The target is cytidine deaminase from a Clostridiales bacterium.

Target sequence: MKLTKQDEELIEIAREVVLKNSDIYNDPSMHVGCAVRAKSGKVYIGVNLKTSHSVCAEQVAIGQAYACGERALDSIVAVKMDKEGKTRVVSPCGLCRYIFEKFGLNLNVVVEDIENKKILKVSSDKLLPYPYKREDKLNK

Starting binder sequence: NFMRRVRRKLRKFMVKMLDQGNEKFRKVVLKLLRFMDKDDEKKYKKAEKILEKYEKKYGDSDEGLDKLAKKLKKVIN

Structure prediction before any mutation:
């Protein structure tokens, strides 16, 4: 899928989040910022909480959106800042892909295609093929 | 090495610029972030001189931050 100007703006918001809220020079942990746009047009943000059982920036941003009364989300992107101070769009981890699938979030996810050195927009239902399901009753 | 040190100094001032809550500063910060993802040594050298002059004149204060943002924006274009 082709990135829009709104997607580029969302990426830049995520860059701003990681810039402002990371301490990459004193903390060797992951430094990731996330921006999620709701169907309302409002943008919500999150940072990762690095522990032995880390909380992803996506989880924080989605949690904020829902806590603020959002019912439907549109698009999401995460940006990592490395120890060199460079930023990179990063793809969601497996847990986040499961969250997208489990809760039927129907997100447009900005992802990295490392092999082709480009950024794509992909529907969240394409990010976890053959997901675990306890009930397979989609068209009842 | 050298570019990493410049990026570290730029980050410090970019956080100060964002704290002003000003859209002009935010736009400069976003341009600087895109610049920092690249390794244009010539522009990093110019940015370093601008940062050194700022630090010599203003230290850690925000007094000249608007002028700093304008000078950096010119260099990275």
């Amino acid at each position: 899928m082709k990135l829009t100007k709104q997607d580029e703006e969302l990426i830049e918001i995520a860059r701003e989040v990681v810039l402002k809220n990371s301490d990459i020079y004193n903390d060797p942990s992951m430094h990731v910022g996330c921006a999620v746009r709701a169907k309302s047009g409002k943008v919500y943000i999150g940072v990762n909480l690095k522990t032995s059982h880390s909380v992803c920036a996506e989880q924080v941003a989605i949690g904020q959106a829902y806590a603020c009364g959002e019912r439907a989300l549109d698009s999401i992107v995460a940006v990592k800042m490395d120890k060199e101070g460079k930023t990179r769009v990063v793809s969601p981890c497996g847990l986040c892909r499961y969250i997208f699938e489990k809760f039927g979030l129907n997100l447009n996810v900005v992802v990295e295609d490392i092999e082709n050195k480009k950024i794509l927009k992909v529907s969240s239902d394409k990010l976890l093929p053959y997901p675990y399901k306890r009930e397979d009753k989609l068209n009842k | 090495n050298f570019m990493r040190r410049v990026r570290r100094k730029l980050r410090k001032f970019m956080v100060k610029m964002l704290d002003q809550g000003n859209e002009k500063f935010r736009k400069v910060v976003l341009k600087l972030l895109r610049f920092m993802d690249k390794d244009d040594e010539k522009k990093y050298k110019k940015a370093e001189k601008i940062l050194e002059k700022y630090e010599k004149k203003y230290g850690d204060s925000d007094e000249g931050l608007d002028k700093l943002a304008k000078k950096l924006k010119k260099v990275i274009n």

All structures and outcomes here are computed predictions, and none is a laboratory measurement.

## Variant 1: R4→A/L18→F

In silico, the R4→A/L18→F variant's affinity declines relative to the starting design, which remains the running best. Before these first-helix mutations, binder R4 forms a salt bridge with target E84 and a hydrogen bond to the target's K83 backbone, while binder L18 rests against target E16. Alanine lacks arginine's reach and charge, and phenylalanine needs more room than leucine. The variant cannot be placed reliably on the target, and either change could be responsible.

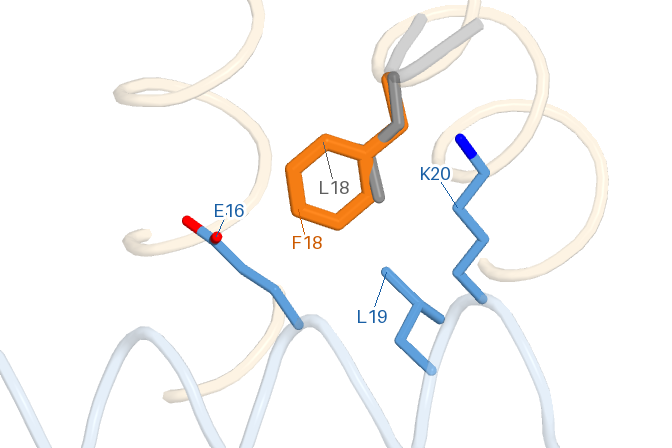
Binder mutation L18→F, with the old side chain in gray, the new one in orange, and target E16, L19 and K20 in blue. Dashes in these pictures mark polar contacts in a single prediction; the text counts only contacts that most of the models share.

## Variant 2: D19→Q/R26→H

If the binder takes on D19→Q/R26→H, its engagement with the target is predicted to be impaired. In the running best, binder D19 pairs with target K20, and binder R26, on the second helix, pairs with target E16. No dependable bound arrangement emerges for the variant. Both replacements are largely uncharged, so lost attraction is a plausible cause, and neither is kept.

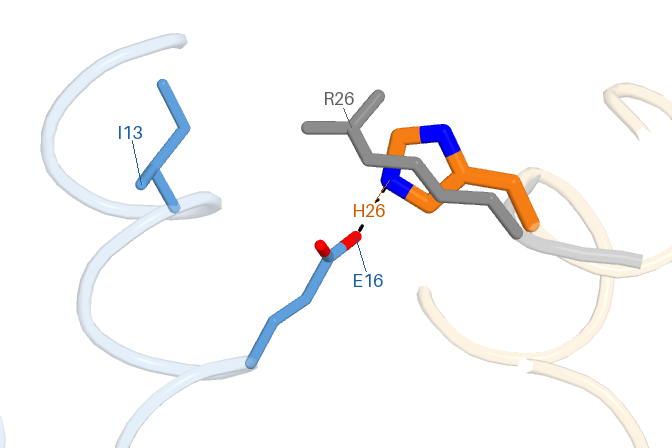
Binder mutation R26→H beside target I13 and E16.

## Variant 3: R8→S/R26→Q

Carrying R8→S/R26→Q, the design is expected to bind more weakly than the running best, so it is set aside. Binder R8 normally lies against target Y25, which serine may be too short to reach. Glutamine at binder position 26 can donate hydrogen bonds but cannot form the salt bridge to target E16. The variant's placement is uncertain, and the two effects cannot be separated.

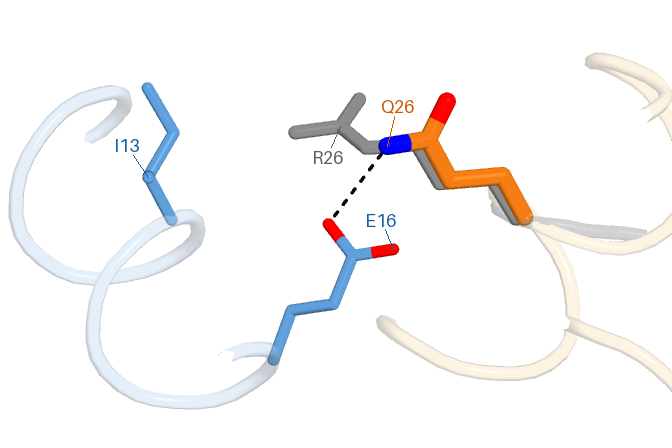
Binder mutation R26→Q with target I13 and E16.

## Variant 4: M36→T/E63→K

The computed affinity of the M36→T/E63→K variant improves over the running best, and both mutations are carried forward. Binder position 36, in the second helix, only grazes target G85 and K86 as either methionine or threonine. Position 63, in a binder loop, makes no lasting target contact in either form. Elsewhere, binder L18 gains a contact with target K20. A small shift in fit is possible, but the contacts do not explain the gain or show which mutation supplies it.

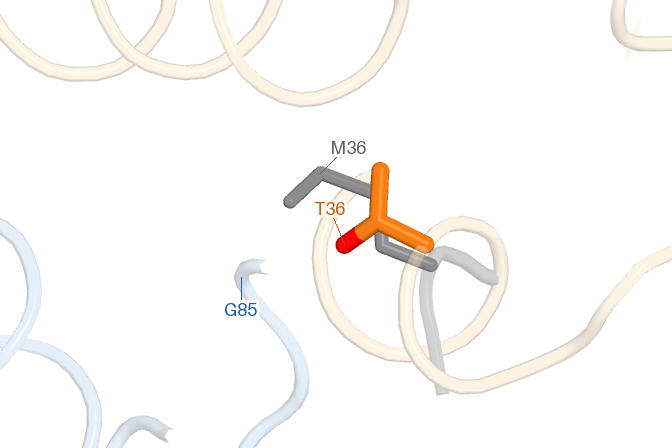
Binder mutation M36→T near target G85.

## Variant 5: L30→F/D37→Y

With L30→F/D37→Y, the binder's modelled engagement is severely impaired, and the pair is dropped. In the running best, binder L30 lies against target E12 and E16. Further along the second helix, binder D37 forms a salt bridge with target R15 and hydrogen bonds to the side chain and backbone of target T87. The variant has no convincing bound position, perhaps because the rings crowd the interface or because the negative charge is gone.

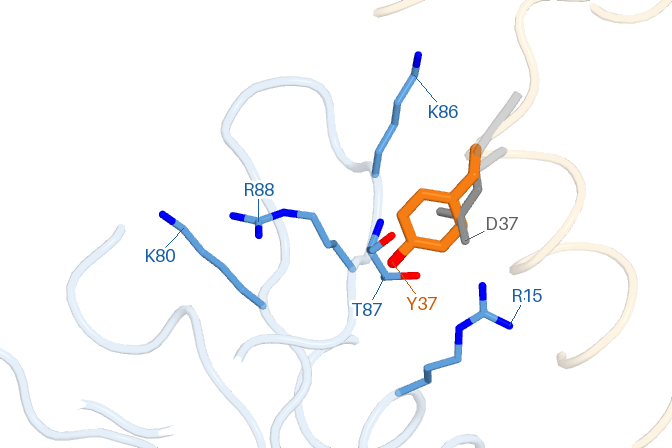
Binder mutation D37→Y, overlaid on the earlier design's pose, with target R15, K80, K86, T87 and R88.

## Variant 6: F25→H

Carrying F25→H, the design is predicted to bind about as well as the running best, which stays in place. Binder position 25 belongs to the second helix, but neither phenylalanine nor the more polar histidine touches the target consistently, which may explain the tolerance. Binder R4 picks up a salt bridge with target E84, without evident benefit.

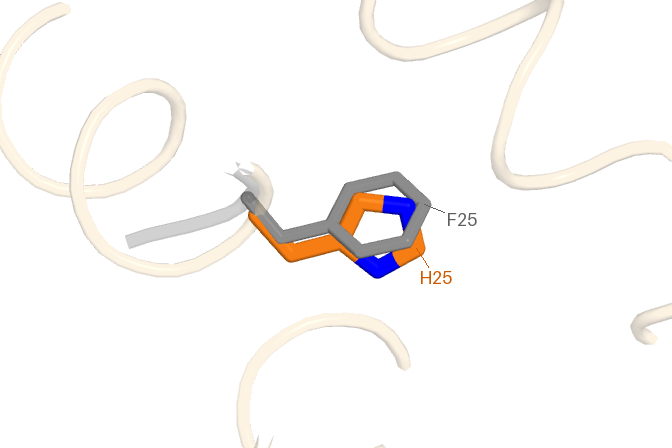
Binder mutation F25→H, with no target residue near enough to draw.

## Variant 7: L30→R

In silico, the L30→R variant's affinity improves, making it the new running best. Leucine at this second-helix position sets a nonpolar side chain against target E12 and E16. Arginine keeps the contact with E12 and forms salt bridges with target E9 and E16, while binder R4 loses a contact with target Y25. The likely advantage is that arginine's long stem still covers the surface while its positive tip complements the acidic face of the target helix.

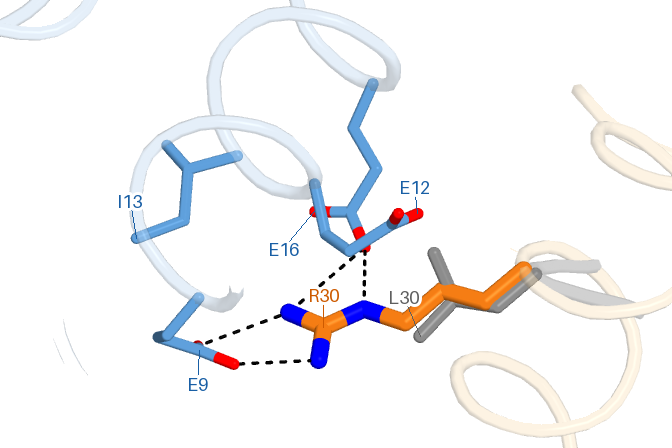
Binder mutation L30→R among target E9, E12, I13 and E16.

## Variant 8: R30→E

If the binder takes on R30→E, its engagement is expected to be greatly impaired, so R30 stays. Glutamate still lies against target E12, but now brings a negative charge next to it, and the salt bridges to target E9 and E16 disappear. Binder R4 also loses its hydrogen bond to the target's K83 backbone. Turning attraction into repulsion at the acidic patch probably accounts for the large drop.

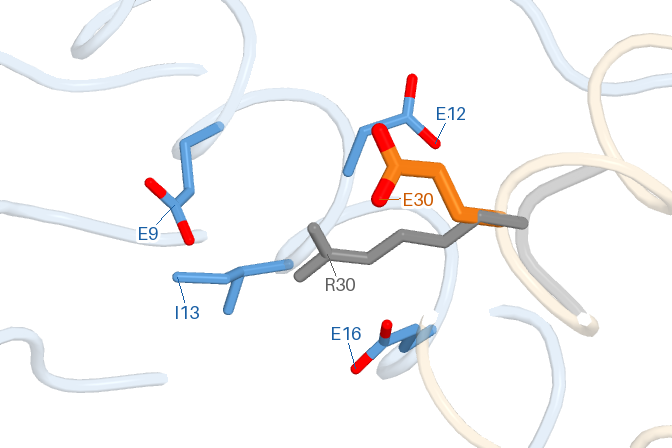
Binder mutation R30→E among target E9, E12, I13 and E16.

## Variant 9: L33→R

Carrying L33→R, the design is modelled as a much weaker binder and is not kept. Binder L33, in the second helix, nestles against target R15 and L19. Arginine touches the same residues but puts its positive charge close to R15, which probably suits the site poorly.

The changes spread along the interface. Binder R26 gains a salt bridge to target E9, but those from binder R30 to target E16 and binder R34 to target E12 are lost, as is binder V15's contact with target L19.

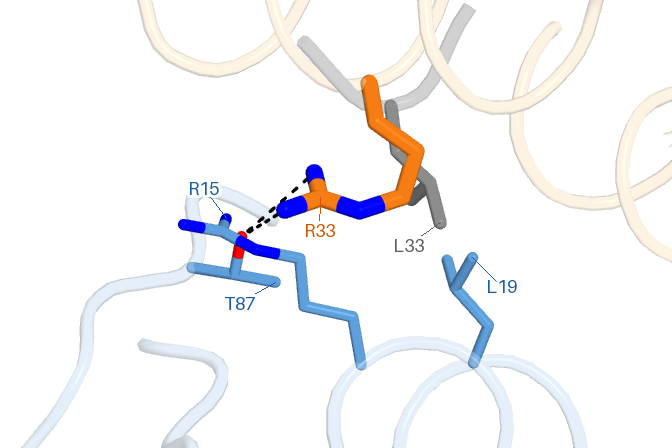
Binder mutation L33→R with target R15, L19 and T87.

## Variant 10: R4→E

The R4→E variant's computed affinity is on par with the running best, which keeps R4. Glutamate stays against target E84 despite their like charges and gives up the hydrogen bond to the target's K83 backbone. The salt bridge between binder R34 and target E12 also goes. Tolerance of a full charge reversal suggests that this position near the binder's N-terminus contributes little.

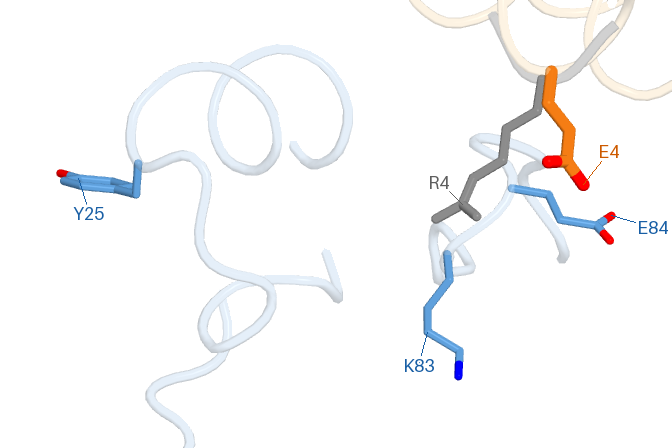
Binder mutation R4→E near target Y25, K83 and E84.

## Variant 11: L18→S/R30→N

With L18→S/R30→N, predicted engagement falls sharply, and the running best stands. The variant finds no reliable fit. Serine probably cannot cover target E16 and K20 as binder L18 does, and the short, neutral asparagine cannot reproduce binder R30's salt bridges to target E9 and E16. The result fits the earlier preference for positive charge at position 30, although serine's share of the loss is unknown.

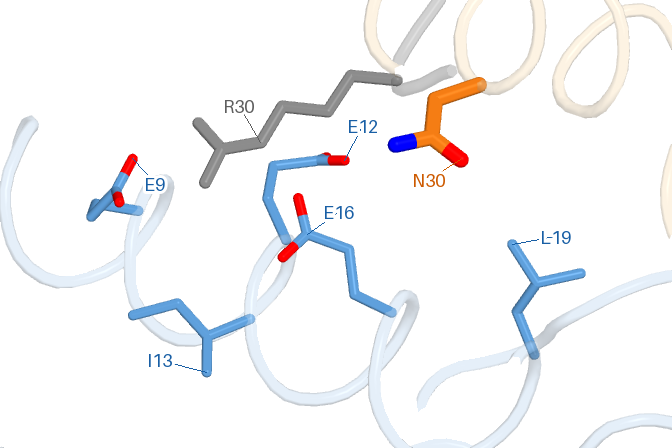
Binder mutation R30→N, overlaid on the earlier design's pose, with target E9, E12, I13, E16 and L19.

## Variant 12: R30→H

Carrying R30→H, the design is expected to be a weaker binder than the running best, so arginine is retained. Histidine sits against target E12 and E16 and hydrogen bonds to E16, but arginine's salt bridges are gone. The backbone of binder L33 gains a hydrogen bond to target R15, while binder R4 loses its bond to target K83. The decline is smaller than with glutamate, plausibly because a mostly neutral ring avoids repelling the acidic patch.

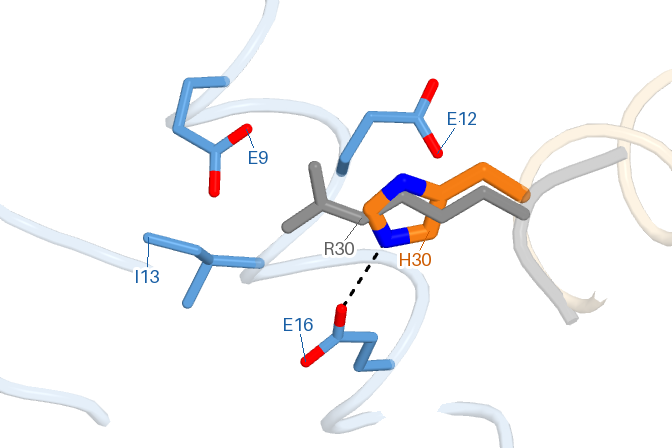
Binder mutation R30→H among target E9, E12, I13 and E16.

## Variant 13: R26→N

In silico, the R26→N variant's affinity declines steeply, and the mutation is discarded. Binder R26 lies along target E16 and forms a salt bridge with it, whereas asparagine hardly reaches that residue. This single mutation isolates position 26 and suggests that it needs length, positive charge or both. The same need could have contributed to the declines in variants 2 and 3.

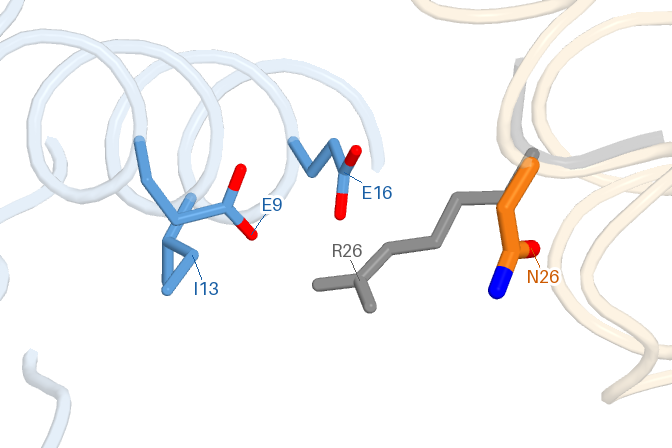
Binder mutation R26→N with target E9, I13 and E16.

## Variant 14: R7→H/L33→F

If the binder takes on R7→H/L33→F, its engagement is predicted to be badly impaired, so neither mutation is adopted. From the first helix, binder R7 contacts E84 and K86 in a target loop, holding E84 through a salt bridge and a backbone hydrogen bond. Histidine touches only target G85. Phenylalanine at binder position 33 keeps leucine's contacts with target R15 and L19 and adds E16.

Binder R26 also gains a salt bridge to target E9, while binder R4 loses its bond to target K83 and binder D37 its close packing with target T87. A looser hold on the loop and extra bulk at position 33 are both possible causes.

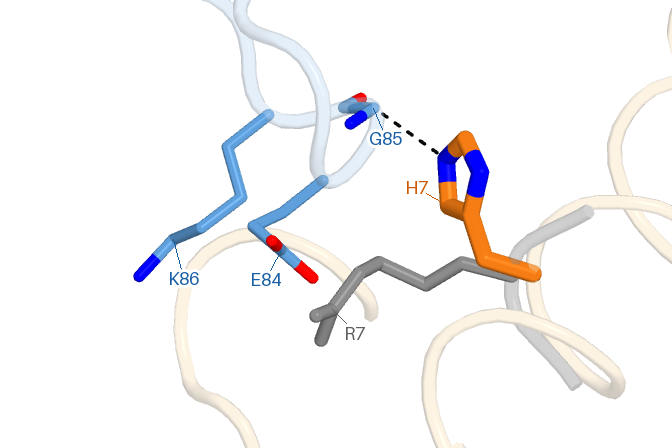
Binder mutation R7→H beside target E84, G85 and K86.

## Variant 15: R7→W/R11→M

Carrying R7→W/R11→M, the design is computed to bind far more weakly, and the running best is unchanged. Binder R11, one helical turn from R7, normally hydrogen bonds to the backbone of target L19 and S22 and leans on L19 and M81. Methionine's side chain cannot donate those bonds, and tryptophan cannot replace binder R7's salt bridge to target E84. Either loss may matter, but there is no trustworthy bound structure to check.

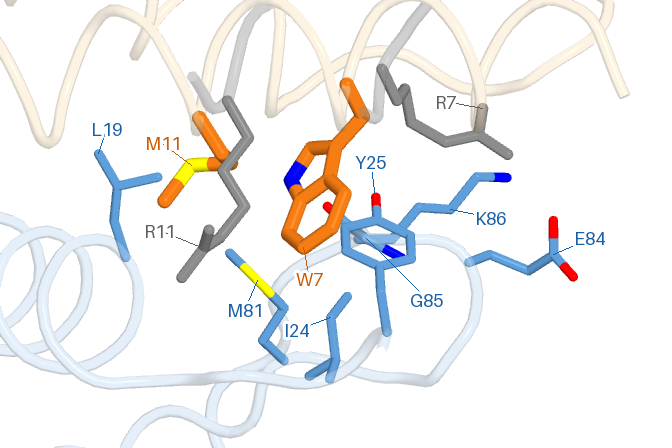
Binder mutations R7→W/R11→M, overlaid on the earlier design's pose, with target residues including L19, M81, E84 and K86.

## Variant 16: R30→E/R34→Q

The modelled affinity of the R30→E/R34→Q variant falls far below the running best, and the pair is rejected. Glutamine removes the charge that pairs binder R34 with target E12, along with its possible repulsion from target R15. How the variant sits on the target is unresolved. R30→E causes a large decline alone, so the outcome says little about position 34.

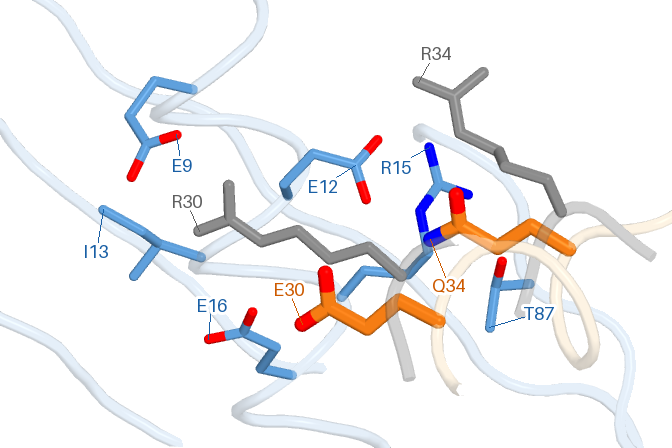
Binder mutations R30→E/R34→Q, overlaid on the earlier design's pose, with target residues including E9, E12, R15 and E16.

## Variant 17: M14→V/R34→L

With M14→V/R34→L, engagement is expected to suffer heavily, so both original residues stay. Binder M14 reaches from the first helix to target L19, a nonpolar contact that the shorter, branched valine may not maintain. Leucine at binder position 34 cannot form a salt bridge with target E12. That bridge disappears without clear cost in variant 10, which casts some suspicion on M14→V, but the binding geometry is uncertain and neither mutation is isolated.

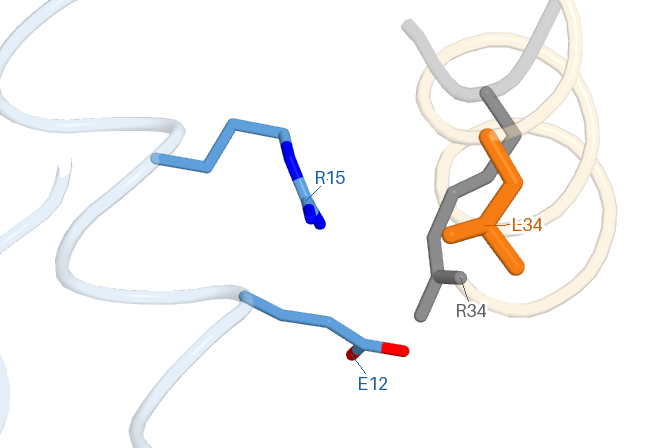
Binder mutation R34→L beside target E12 and R15.

## Variant 18: R4→E/R26→H

Carrying R4→E/R26→H, the design is predicted to be a much weaker binder and is not taken forward. It settles into no credible bound position. In the running best, binder R4 meets target K83 and E84, and binder R26 pairs with target E16. Because R4→E alone makes little difference, losing arginine at position 26 is the likelier cause, though the mutations may interact.

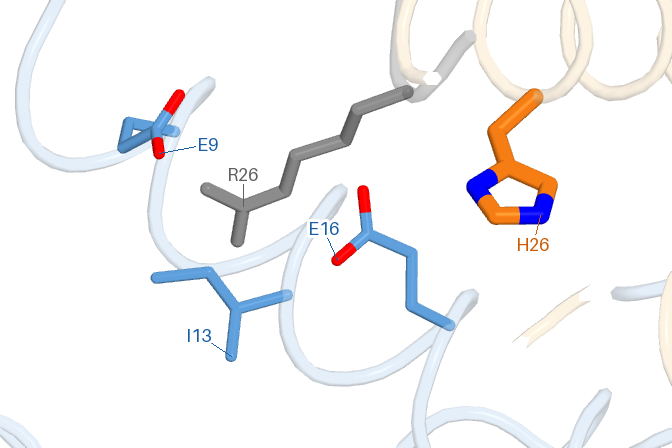
Binder mutation R26→H, overlaid on the earlier design's pose, with target E9, I13 and E16.

## The overall best design

Variant 7 is the overall best, carrying L30→R/M36→T/E63→K relative to the start. It is predicted to bind far better than the starting design, with moderate confidence in the modelled interface.

Final binder sequence: NFMRRVRRKLRKFMVKMLDQGNEKFRKVVRKLLRFTDKDDEKKYKKAEKILEKYEKKYGDSDKGLDKLAKKLKKVIN

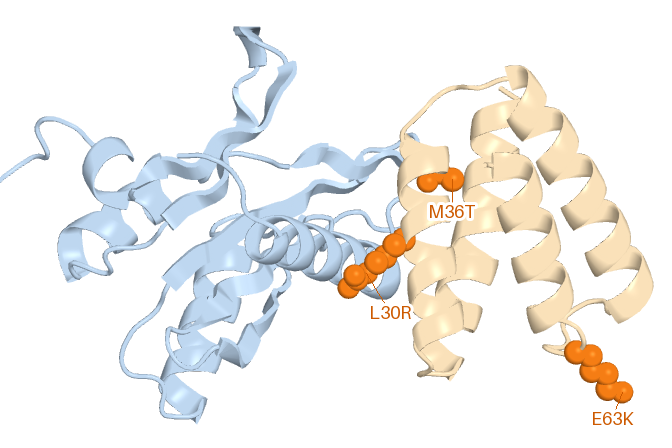
The final complex, with the target in pale blue, the binder in pale orange, and side chains that differ from the start as orange spheres.

## What this target wants from a binder

The predictions favor long, positive side chains facing target E9, E12 and E16, most clearly arginine at binder positions 26 and 30. Nearby, around target R15 and L19, they favor leucine over arginine at binder position 33, so charge should follow the local surface.

Support for other binder positions comes from paired mutations and is less certain. It favors nonpolar M14 and L18 against the target helix, R11 for hydrogen bonds to the target backbone, R7 opposite target E84, and acidic D19 and D37 opposite target K20 and R15, respectively. Binder T36 and K63 help as a pair for unclear reasons, while positions 4 and 25 tolerate the single mutations tried.

The predictions argue against short, neutral or acidic replacements for binder R26 and R30, and against a positive charge at binder position 33, next to target R15.